A cysteine leading into a glycine-rich loop marked the binding site on the target, a PTS EIIB type-2 domain-containing protein from Eubacteriales. All structures and outcomes here came from computed models of the complex, not from measurements.

Target sequence: MKRVIIACGSGIATSTIICNGVEKLLEEHGIAHQIVQCSLSEVASQTDNADLIVSSMPIGQDFGIPKVVGMAFLTGIGMEKVKEDILKALA

Starting minibinder, 89 residues: SNPLYDGVLRVKNNVEKWAKEEGVELIYYAAKFLTETYLYESKKKKNKKKVKKMFKKVKKARKDDEKALELIKELLDLMVELIEEELNQ

Computed backbone of the complex, before any changes:
Amino acid sequence: MKRVIIACGSGIATSTIICNGVEKLLEEHGIAHQIVQCSLSEVASQTDNADLIVSSMPIGQDFGIPKVVGMAFLTGIGMEKVKEDILKALA
Amino acid sequence: SNPLYDGVLRVKNNVEKWAKEEGVELIYYAAKFLTETYLYESKKKKNKKKVKKMFKKVKKARKDDEKALELIKELLDLMVELIEEELNQ
Repeated sequence: MKRVIIACGSGIATSTIICNGVEKLLEEHGIAHQIVQCSLSEVASQTDNADLIVSSMPIGQDFGIPKVVGMAFLTGIGMEKVKEDILKALA
Repeated sequence: SNPLYDGVLRVKNNVEKWAKEEGVELIYYAAKFLTETYLYESKKKKNKKKVKKMFKKVKKARKDDEKALELIKELLDLMVELIEEELNQ
């Protein structure tokens, strides 16, 4: 069971887009997962047992787990790269 | 299909909604990402200079959400125009 944090601002539309993209990717690869959505400011309190952070914007703080910026889910640019980075982080 | 052109249009079409829901900071990072991609891919030096100059205005206005959003819309419109021109060459 992989625990993935989706970190966005408080907006529903952008977090939904990123979350749907990540869920679809993980389902396509048969990866059992649990999604935790939170704000960028809340990430530090959610990292217990988390395997990956996917964020709408860069996070400068180091949490000791992989971080991926999911801007590609919003723009559509660089989707292959972001998907590869997510899968590698969860390997 | 041109991934950069599609990406610029996607952000342009959602700019008001995403700015309202997430804040102008998200739109700023989307615009930065698109600008960097444009500057890497475009072979037209004059067009790259126009985009770079416009993005500098966006950066300077970053702390003024209303002005930054207005300038980002102008930047996105500029990139649409320039990419369409370049695709037709």

On the binder's first helix, Trp18, Glu21 and Glu22 met the target's Gly9 to Ile17 stretch, just after Cys8. The second helix lay against target Met57, Pro58, Met71, Thr75 and Ile77. Each candidate made replacements in the working design, the best binder so far, and was compared with it.

## Candidate 1

Arginine 10 went to methionine, glutamate 21 to glutamine, glutamate 22 to phenylalanine and leucine 34 to arginine. On the target, Arg10 had hydrogen-bonded to Leu74, Glu21 to Gly11 and Ala13, and Glu22 to Gly9 and Thr14, while Leu34 had grazed Thr75 and Ile77. The candidate was a far poorer predicted binder and was dropped. It could not be placed reliably on the target, perhaps because several polar anchors changed at once.

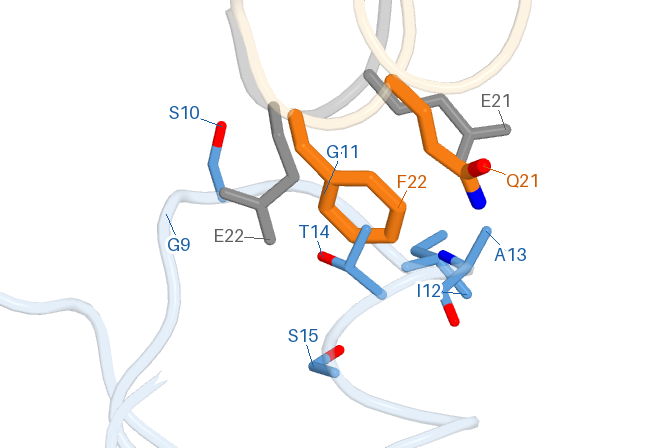
Glutamate 22 to phenylalanine and glutamate 21 to glutamine, overlaid on the earlier pose beside target Gly9 to Ser15, with old side chains gray, new ones orange and target residues blue. These views use one predicted model apiece and draw its polar contacts as dashes; only those that persist from model to model count as bonds in the text.

## Candidate 2

Proline 3 and lysine 17 both changed to isoleucine. They had only brushed target Ile77 and Ala13, respectively. The modelled interface improved, and this became the working design. Binder Ile3 packed against target Ile77, while position 17 stayed marginal. The new hydrophobic contact was a plausible cause, though neither replacement was tried alone.

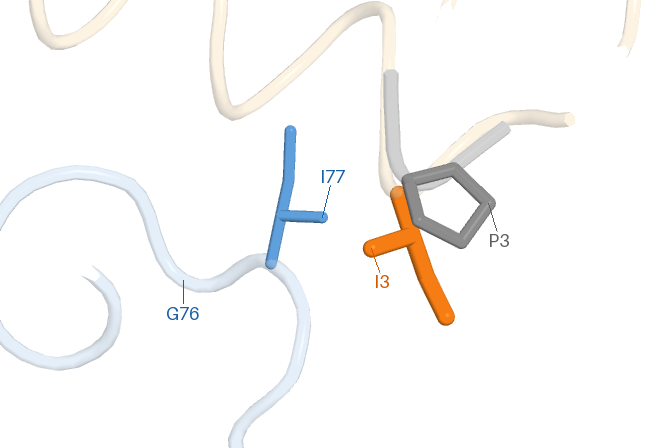
Proline 3 to isoleucine, beside target Gly76 and Ile77.

## Candidate 3

The replacements were phenylalanine 33 to tyrosine, tyrosine 40 to lysine, and lysines 48 and 73 to arginine. Only Phe33 had made steady contact, with target Ile77. This candidate was predicted to bind more tightly, and all four replacements were kept. Tyr33 lay against target Met71, Thr75 and Ile77 and hydrogen-bonded to the Ile77 backbone. Its hydroxyl may have anchored the ring, although the other replacements, still without steady contacts, could have contributed.

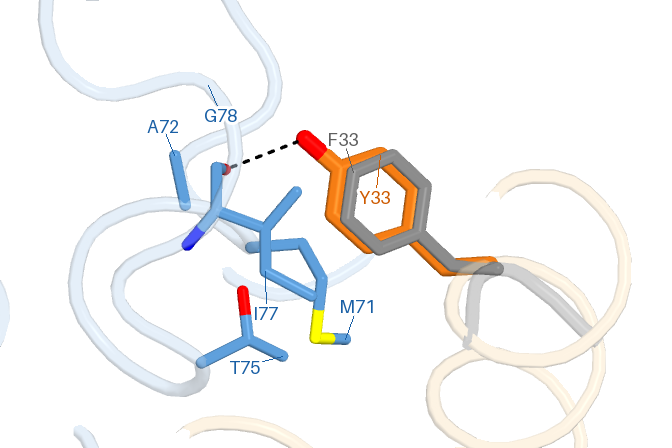
Phenylalanine 33 to tyrosine, among target Met71, Thr75 and Ile77.

## Candidate 4

Leucine 26 went to phenylalanine and threonine 37 to alanine. Leu26 had touched target Ser56, Met57 and Leu74, whereas Thr37 had scarcely reached target Ile77. The result was a better predicted binder and became the working design. Phe26 kept the leucine's partners and added target Thr14 and Met71, and Ala37 settled against Ile77. The ring probably filled its hollow more fully, and the small alanine may have allowed a closer approach.

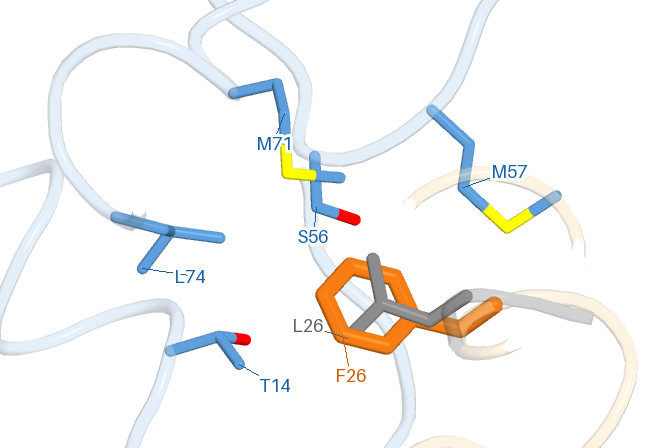
Leucine 26 to phenylalanine, with target Thr14, Ser56, Met57, Met71 and Leu74.

## Candidate 5

Isoleucine 27 changed to methionine and glutamate 66 to lysine, on the second and fourth helices. Neither had touched the target consistently. Predicted binding tightened, and both replacements were carried forward. The new residues made no steady contact either, and binder Glu21 and Glu22 lost some contact with the target loop, so the contacts did not explain the gain.

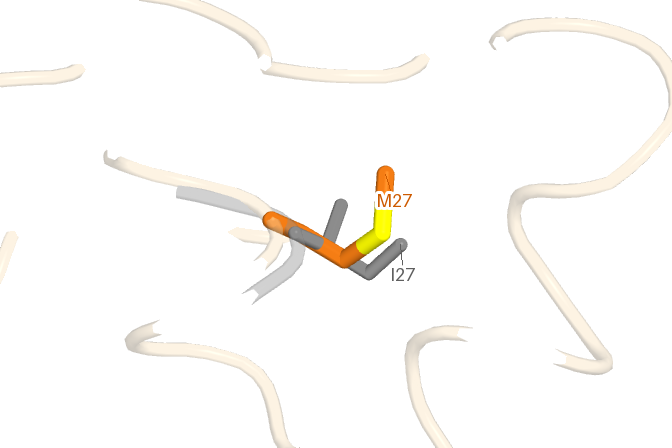
Isoleucine 27 to methionine, with no target residue near enough to draw.

## Candidate 6

Phenylalanine 26, seated among target Thr14, Ser56, Met57, Met71 and Leu74, changed to proline. The modelled interface deteriorated sharply, so Phe26 stayed. Pro26 reached only Met57, and binder Ile3 lost target Ile77. Removing the ring probably left a cavity, and proline, lacking a backbone amide hydrogen, may also have disturbed the second helix.

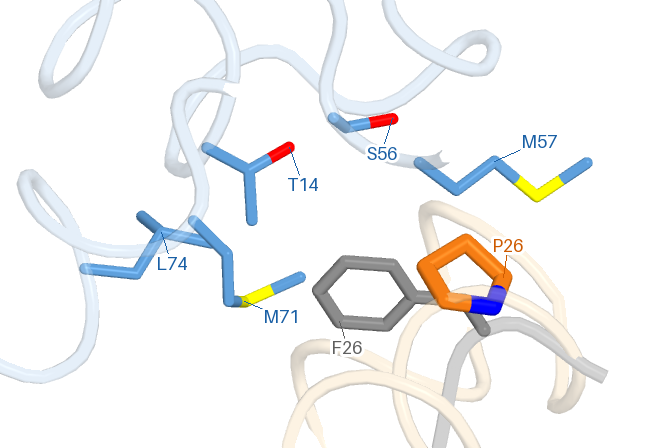
Phenylalanine 26 to proline, with target Thr14, Met57, Met71 and Leu74.

## Candidate 7

Isoleucine 3 went back to proline, and tyrosine 33 went to leucine. Both had rested on target Ile77, with Tyr33 also bonding to its backbone and touching Met71 and Thr75. The pair was predicted to bind much more weakly and was discarded. Pro3 only grazed Ile77 and Leu33 retained just Met71, suggesting that the hold on this end of the site had loosened.

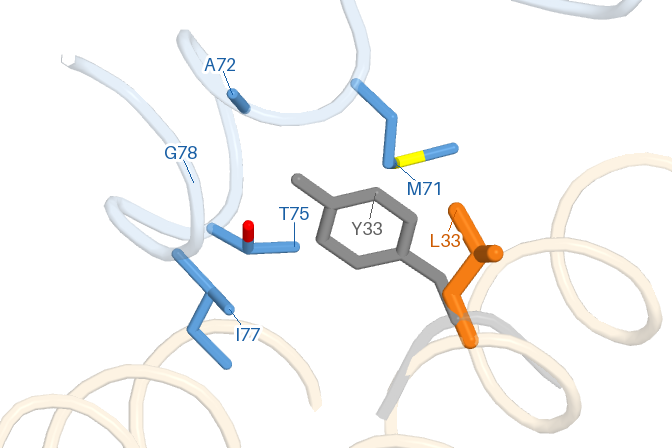
Tyrosine 33 to leucine, near target Met71, Thr75 and Ile77.

## Candidate 8

Isoleucine 3 changed to leucine, glutamate 21 to leucine, and phenylalanine 26 and tyrosine 29 to arginine. On the target, Ile3 had met Ile77, Glu21 the Ser10 to Ala13 stretch, Phe26 the hollow around Met57 and Leu74, and Tyr29 Met57 and Pro58. A far poorer predicted binder resulted, and the working design stood. No dependable binding arrangement emerged. Placing charged arginines against a largely hydrophobic surface was one possible cause.

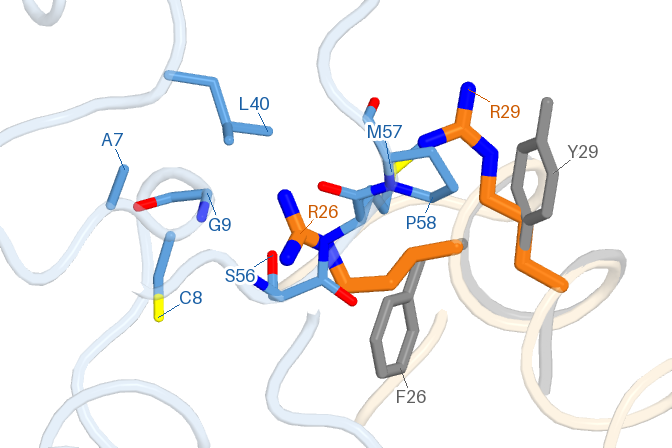
Phenylalanine 26 and tyrosine 29 to arginine, overlaid on the earlier pose near target Cys8, Ser56, Met57 and Pro58.

## Candidate 9

Tryptophan 18 went to methionine, glutamate 21 to serine, phenylalanine 26 to threonine and tyrosine 33 to serine. Trp18 had covered target Thr14 and Leu74, and the others had held the target's loop, hollow and Ile77 patch, respectively. Predicted binding weakened greatly, and nothing was kept. Met18 touched target Ile17, Thr26 hydrogen-bonded to target Ser56, and the serines made only glancing contact. Losing three aromatic side chains probably removed too much packing surface.

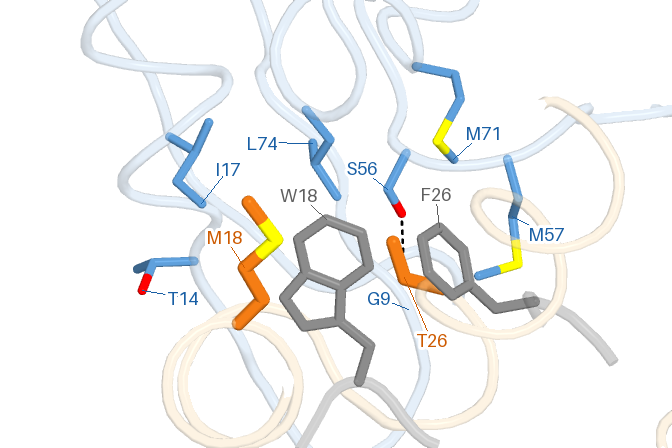
Phenylalanine 26 to threonine and tryptophan 18 to methionine, with target Thr14, Ile17, Ser56 and Leu74.

## Candidate 10

Tryptophan 18 and glutamate 22 both changed to glutamine. Trp18 had lain on target Thr14 and Leu74, while Glu22 had touched target Cys8 and hydrogen-bonded to Gly9, Thr14 and Ser56. The modelled interface deteriorated severely, and the candidate was dropped. Gln18 had no lasting contact, and Gln22 kept only the bond to the Gly9 backbone. Loss of the broad ring, the charged hydrogen-bond acceptor or both could have been responsible.

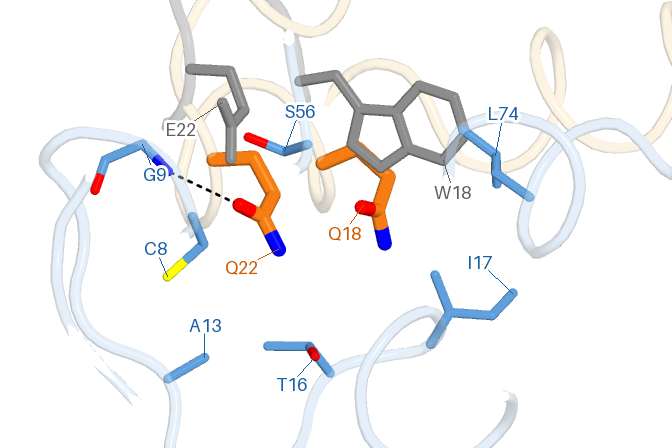
Glutamate 22 and tryptophan 18 to glutamine, with target Cys8, Gly9, Ser56 and Leu74.

## Candidate 11

Glycine 7 went to serine and glutamate 22 to phenylalanine. Gly7 had skimmed target Thr75 and Ile77, and Glu22 had bonded to target Gly9, Thr14 and Ser56. This was a much poorer predicted binder and was set aside. Ser7 hydrogen-bonded to the Thr75 and Ile77 backbones, but binder Ile3 lost its packing there. Phe22 leaned on target Thr14 and Leu74, which probably could not compensate for the glutamate's hydrogen bonds.

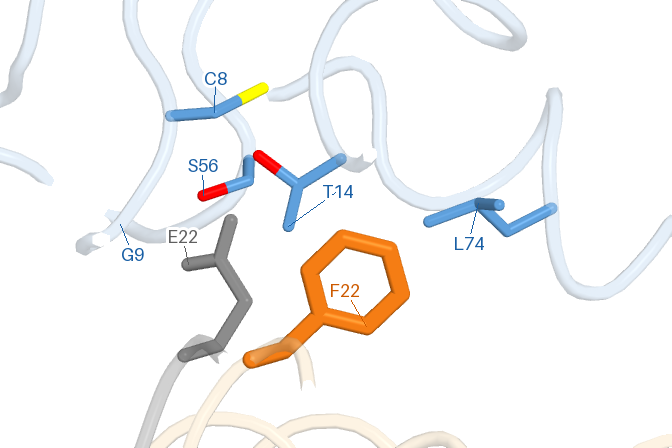
Glutamate 22 to phenylalanine, beside target Gly9, Thr14, Ser56 and Leu74.

## Candidate 12

The sole replacement was glutamate 22 to tryptophan, at the position bonded to target Gly9, Thr14 and Ser56. The candidate was predicted to bind more weakly, so Glu22 remained. Trp22 packed widely, against target Cys8, Gly9, Thr14, Ser15, Ile18, Ser56 and Leu74, but formed no hydrogen bonds. Binder Glu21 also lost its bonds to target Ser10 and Ala13. Polar pairing apparently mattered more here than added bulk.

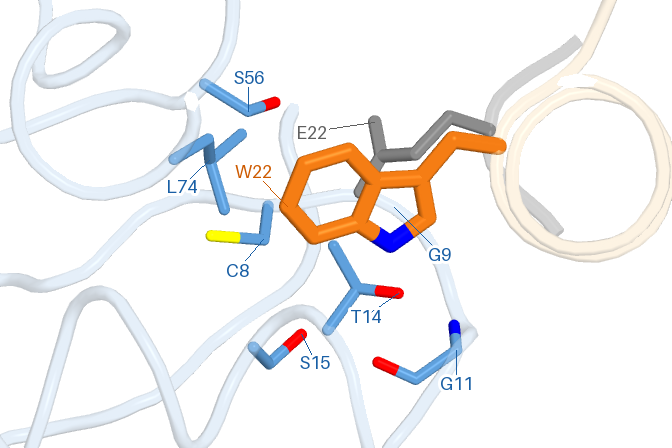
Glutamate 22 to tryptophan, among target Cys8, Gly9, Thr14, Ser15 and Ser56.

## Candidate 13

Glycine 7 changed to serine and tyrosine 33 to phenylalanine. Gly7 had lightly touched target Thr75 and Ile77, where Tyr33 had packed and bonded to the backbone. Modelled binding was far weaker, and neither replacement was retained. Ser7 again bonded to those target residues while binder Ile3 lost its contact, and Phe33 touched only target Met71. The missing hydroxyl may have freed the ring, or the serine may have crowded the patch.

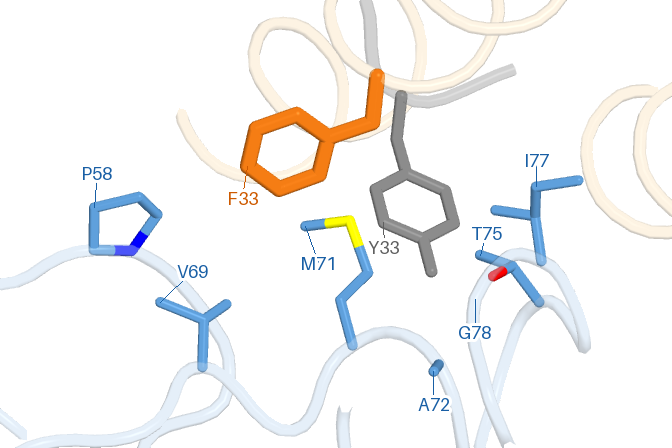
Tyrosine 33 to phenylalanine, near target Met71, Thr75 and Ile77.

## Candidate 14

Glutamate 21 went to tryptophan and tyrosine 33 to valine. Glu21 had hydrogen-bonded to target Ser10, Ile12 and Ala13, and Tyr33 had spanned target Met71, Thr75 and Ile77. The modelled interface deteriorated greatly, leaving the working design unchanged. Trp21 preserved the main-chain bonds to Ser10 but lost those to Ile12 and Ala13, which presumably depended on the carboxylate. Val33 hardly reached Met71, so either replacement could have been costly.

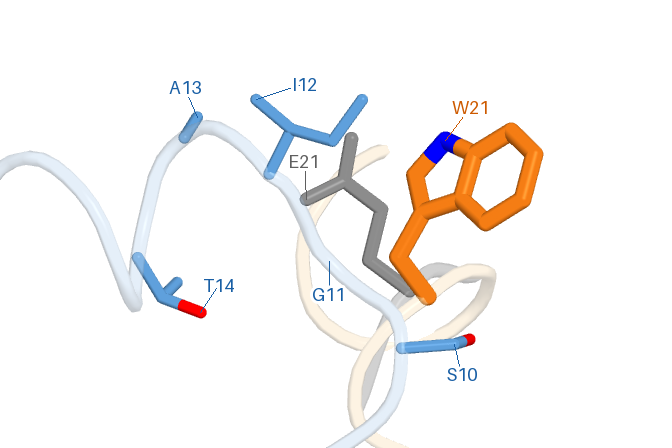
Glutamate 21 to tryptophan, along target Ser10 to Thr14.

## Candidate 15

Phenylalanine 26 changed to tyrosine in the hollow lined by target Thr14, Ser56, Met57, Met71 and Leu74. Predicted affinity fell steeply, and the replacement was rejected. Tyr26 kept all those partners except Thr14, but binder Tyr33 lost its hold on target Thr75 and Ile77. The hollow probably had little room for a hydroxyl, and fitting one in may have shifted the second helix.

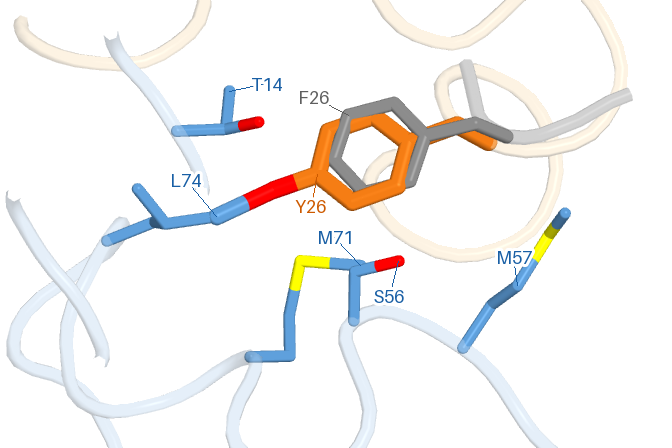
Phenylalanine 26 to tyrosine, with target Thr14, Ser56, Met57, Met71 and Leu74.

## Candidate 16

Glutamate 22 went to arginine and tyrosine 33 to leucine. Glu22 had bonded to target Gly9, Thr14 and Ser56, and Tyr33 to target Ile77. The candidate was predicted to bind far more weakly and was not kept. Arg22 hydrogen-bonded to target Cys8 and Ser56, but binder Glu21 lost target Ser10. Leu33 touched only target Met71, and binder Ile3 left Ile77. Both ends of the interface seemed to have suffered.

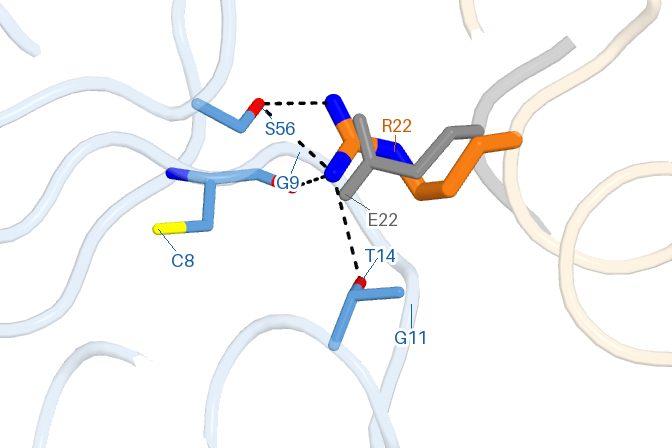
Glutamate 22 to arginine, beside target Cys8, Gly9, Thr14 and Ser56.

## Candidate 17

Leucine 4, in only slight contact with target Ile77, changed to lysine. This gave a much poorer predicted binder, and Leu4 stayed. Lys4 was equally peripheral, yet binder Tyr33 lost its bond to Ile77 and its packing against target Thr75, and binder Glu21 lost its bond to target Ala13. The effect was probably indirect, with a charge unsettling the neighbouring hydrophobic cluster.

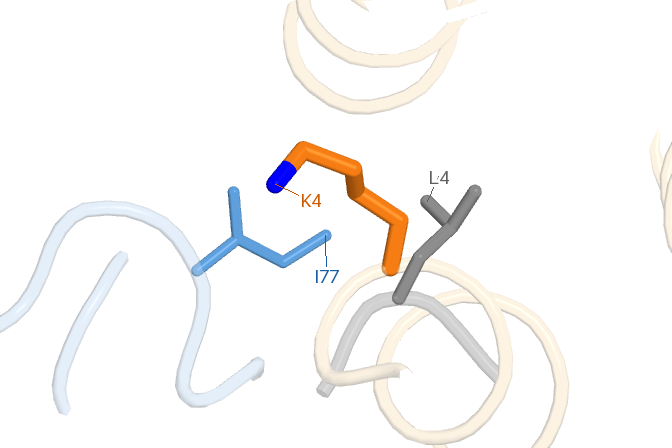
Leucine 4 to lysine, next to target Ile77.

## Candidate 18

Leucine 4 went to phenylalanine and alanine 30 to valine. Leu4 had brushed target Ile77, and Ala30 had rested on target Met71. The modelled interface deteriorated, and both replacements were dropped. Val30 still met Met71 and Phe4 now packed against Ile77, but binder Ile3 and Ala37 lost that residue. The larger side chains may have displaced neighbours that already fitted.

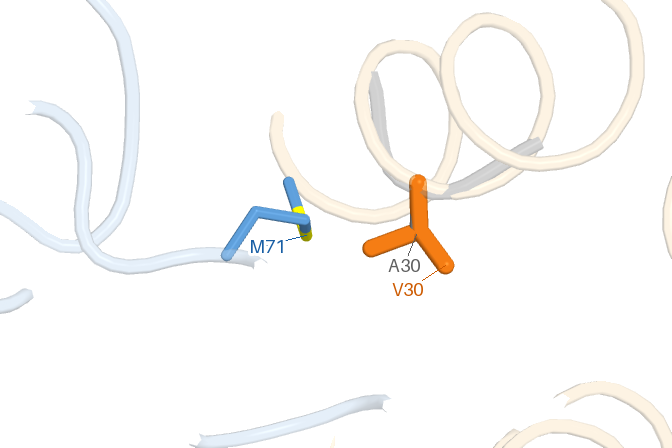
Alanine 30 to valine, next to target Met71.

## Candidate 19

Valine 24, which had no persistent target contact, changed to proline. The candidate was predicted to bind more tightly and became the working design. Pro24 also made no steady contact, so the interface offered no direct explanation. Proline often suits the beginning of a helix and may have steadied the second one.

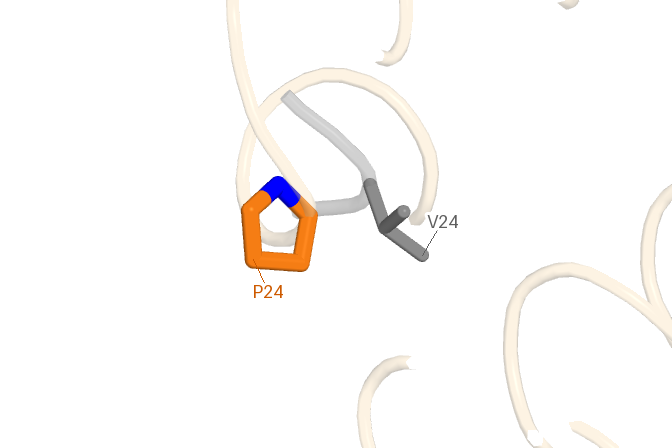
Valine 24 to proline, with no target residue close enough to show.

## The resulting design

Candidate 19 was the best overall and a far better predicted binder than the start. It carried Ile3, Ile17, Pro24, Phe26, Met27, Tyr33, Ala37, Lys40, Arg48, Lys66 and Arg73.

Final sequence: SNILYDGVLRVKNNVEIWAKEEGPEFMYYAAKYLTEAYLKESKKKKNRKKVKKMFKKVKKARKDDKKALELIRELLDLMVELIEEELNQ

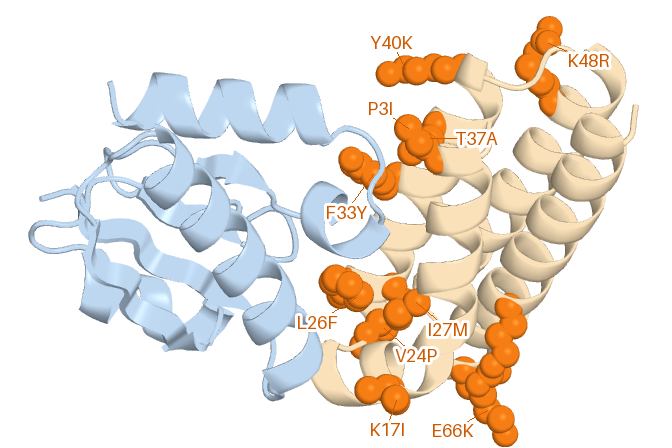
The whole final complex, with the target pale blue, the binder pale orange and side chains that differ from the start as orange spheres.

## What the predictions favored

At the target's glycine-rich loop, the predictions favored glutamates at binder positions 21 and 22. Glu21 bonded to the backbone of target Ile12 and Ala13, at the start of a helix, where exposed amides generally suit a negative charge. Glu22 linked target Gly9, Thr14 and Ser56. Every candidate that replaced either glutamate fared worse, though only tryptophan 22 was tried alone.

Elsewhere the models favored closely fitted aromatic rings. Phenylalanine suited position 26, against target Met57, Met71 and Leu74, and tyrosine suited position 33, where it could both pack and bond to the target's Ile77 backbone. Binder Trp18 covered target Thr14 and Leu74, and Tyr29 covered target Met57, Pro58, Val69 and Met71. Binder Ile3 and the small Ala30 and Ala37 completed the packing, although their individual contributions were not isolated.

The predictions argued against trading the glutamates' hydrogen bonds for bulk, shrinking the aromatic residues, adding a hydroxyl at position 26, placing lysine at position 4 or crowding target Ile77. Proline helped at position 24, outside the contact surface, but was disfavored at position 26, within it.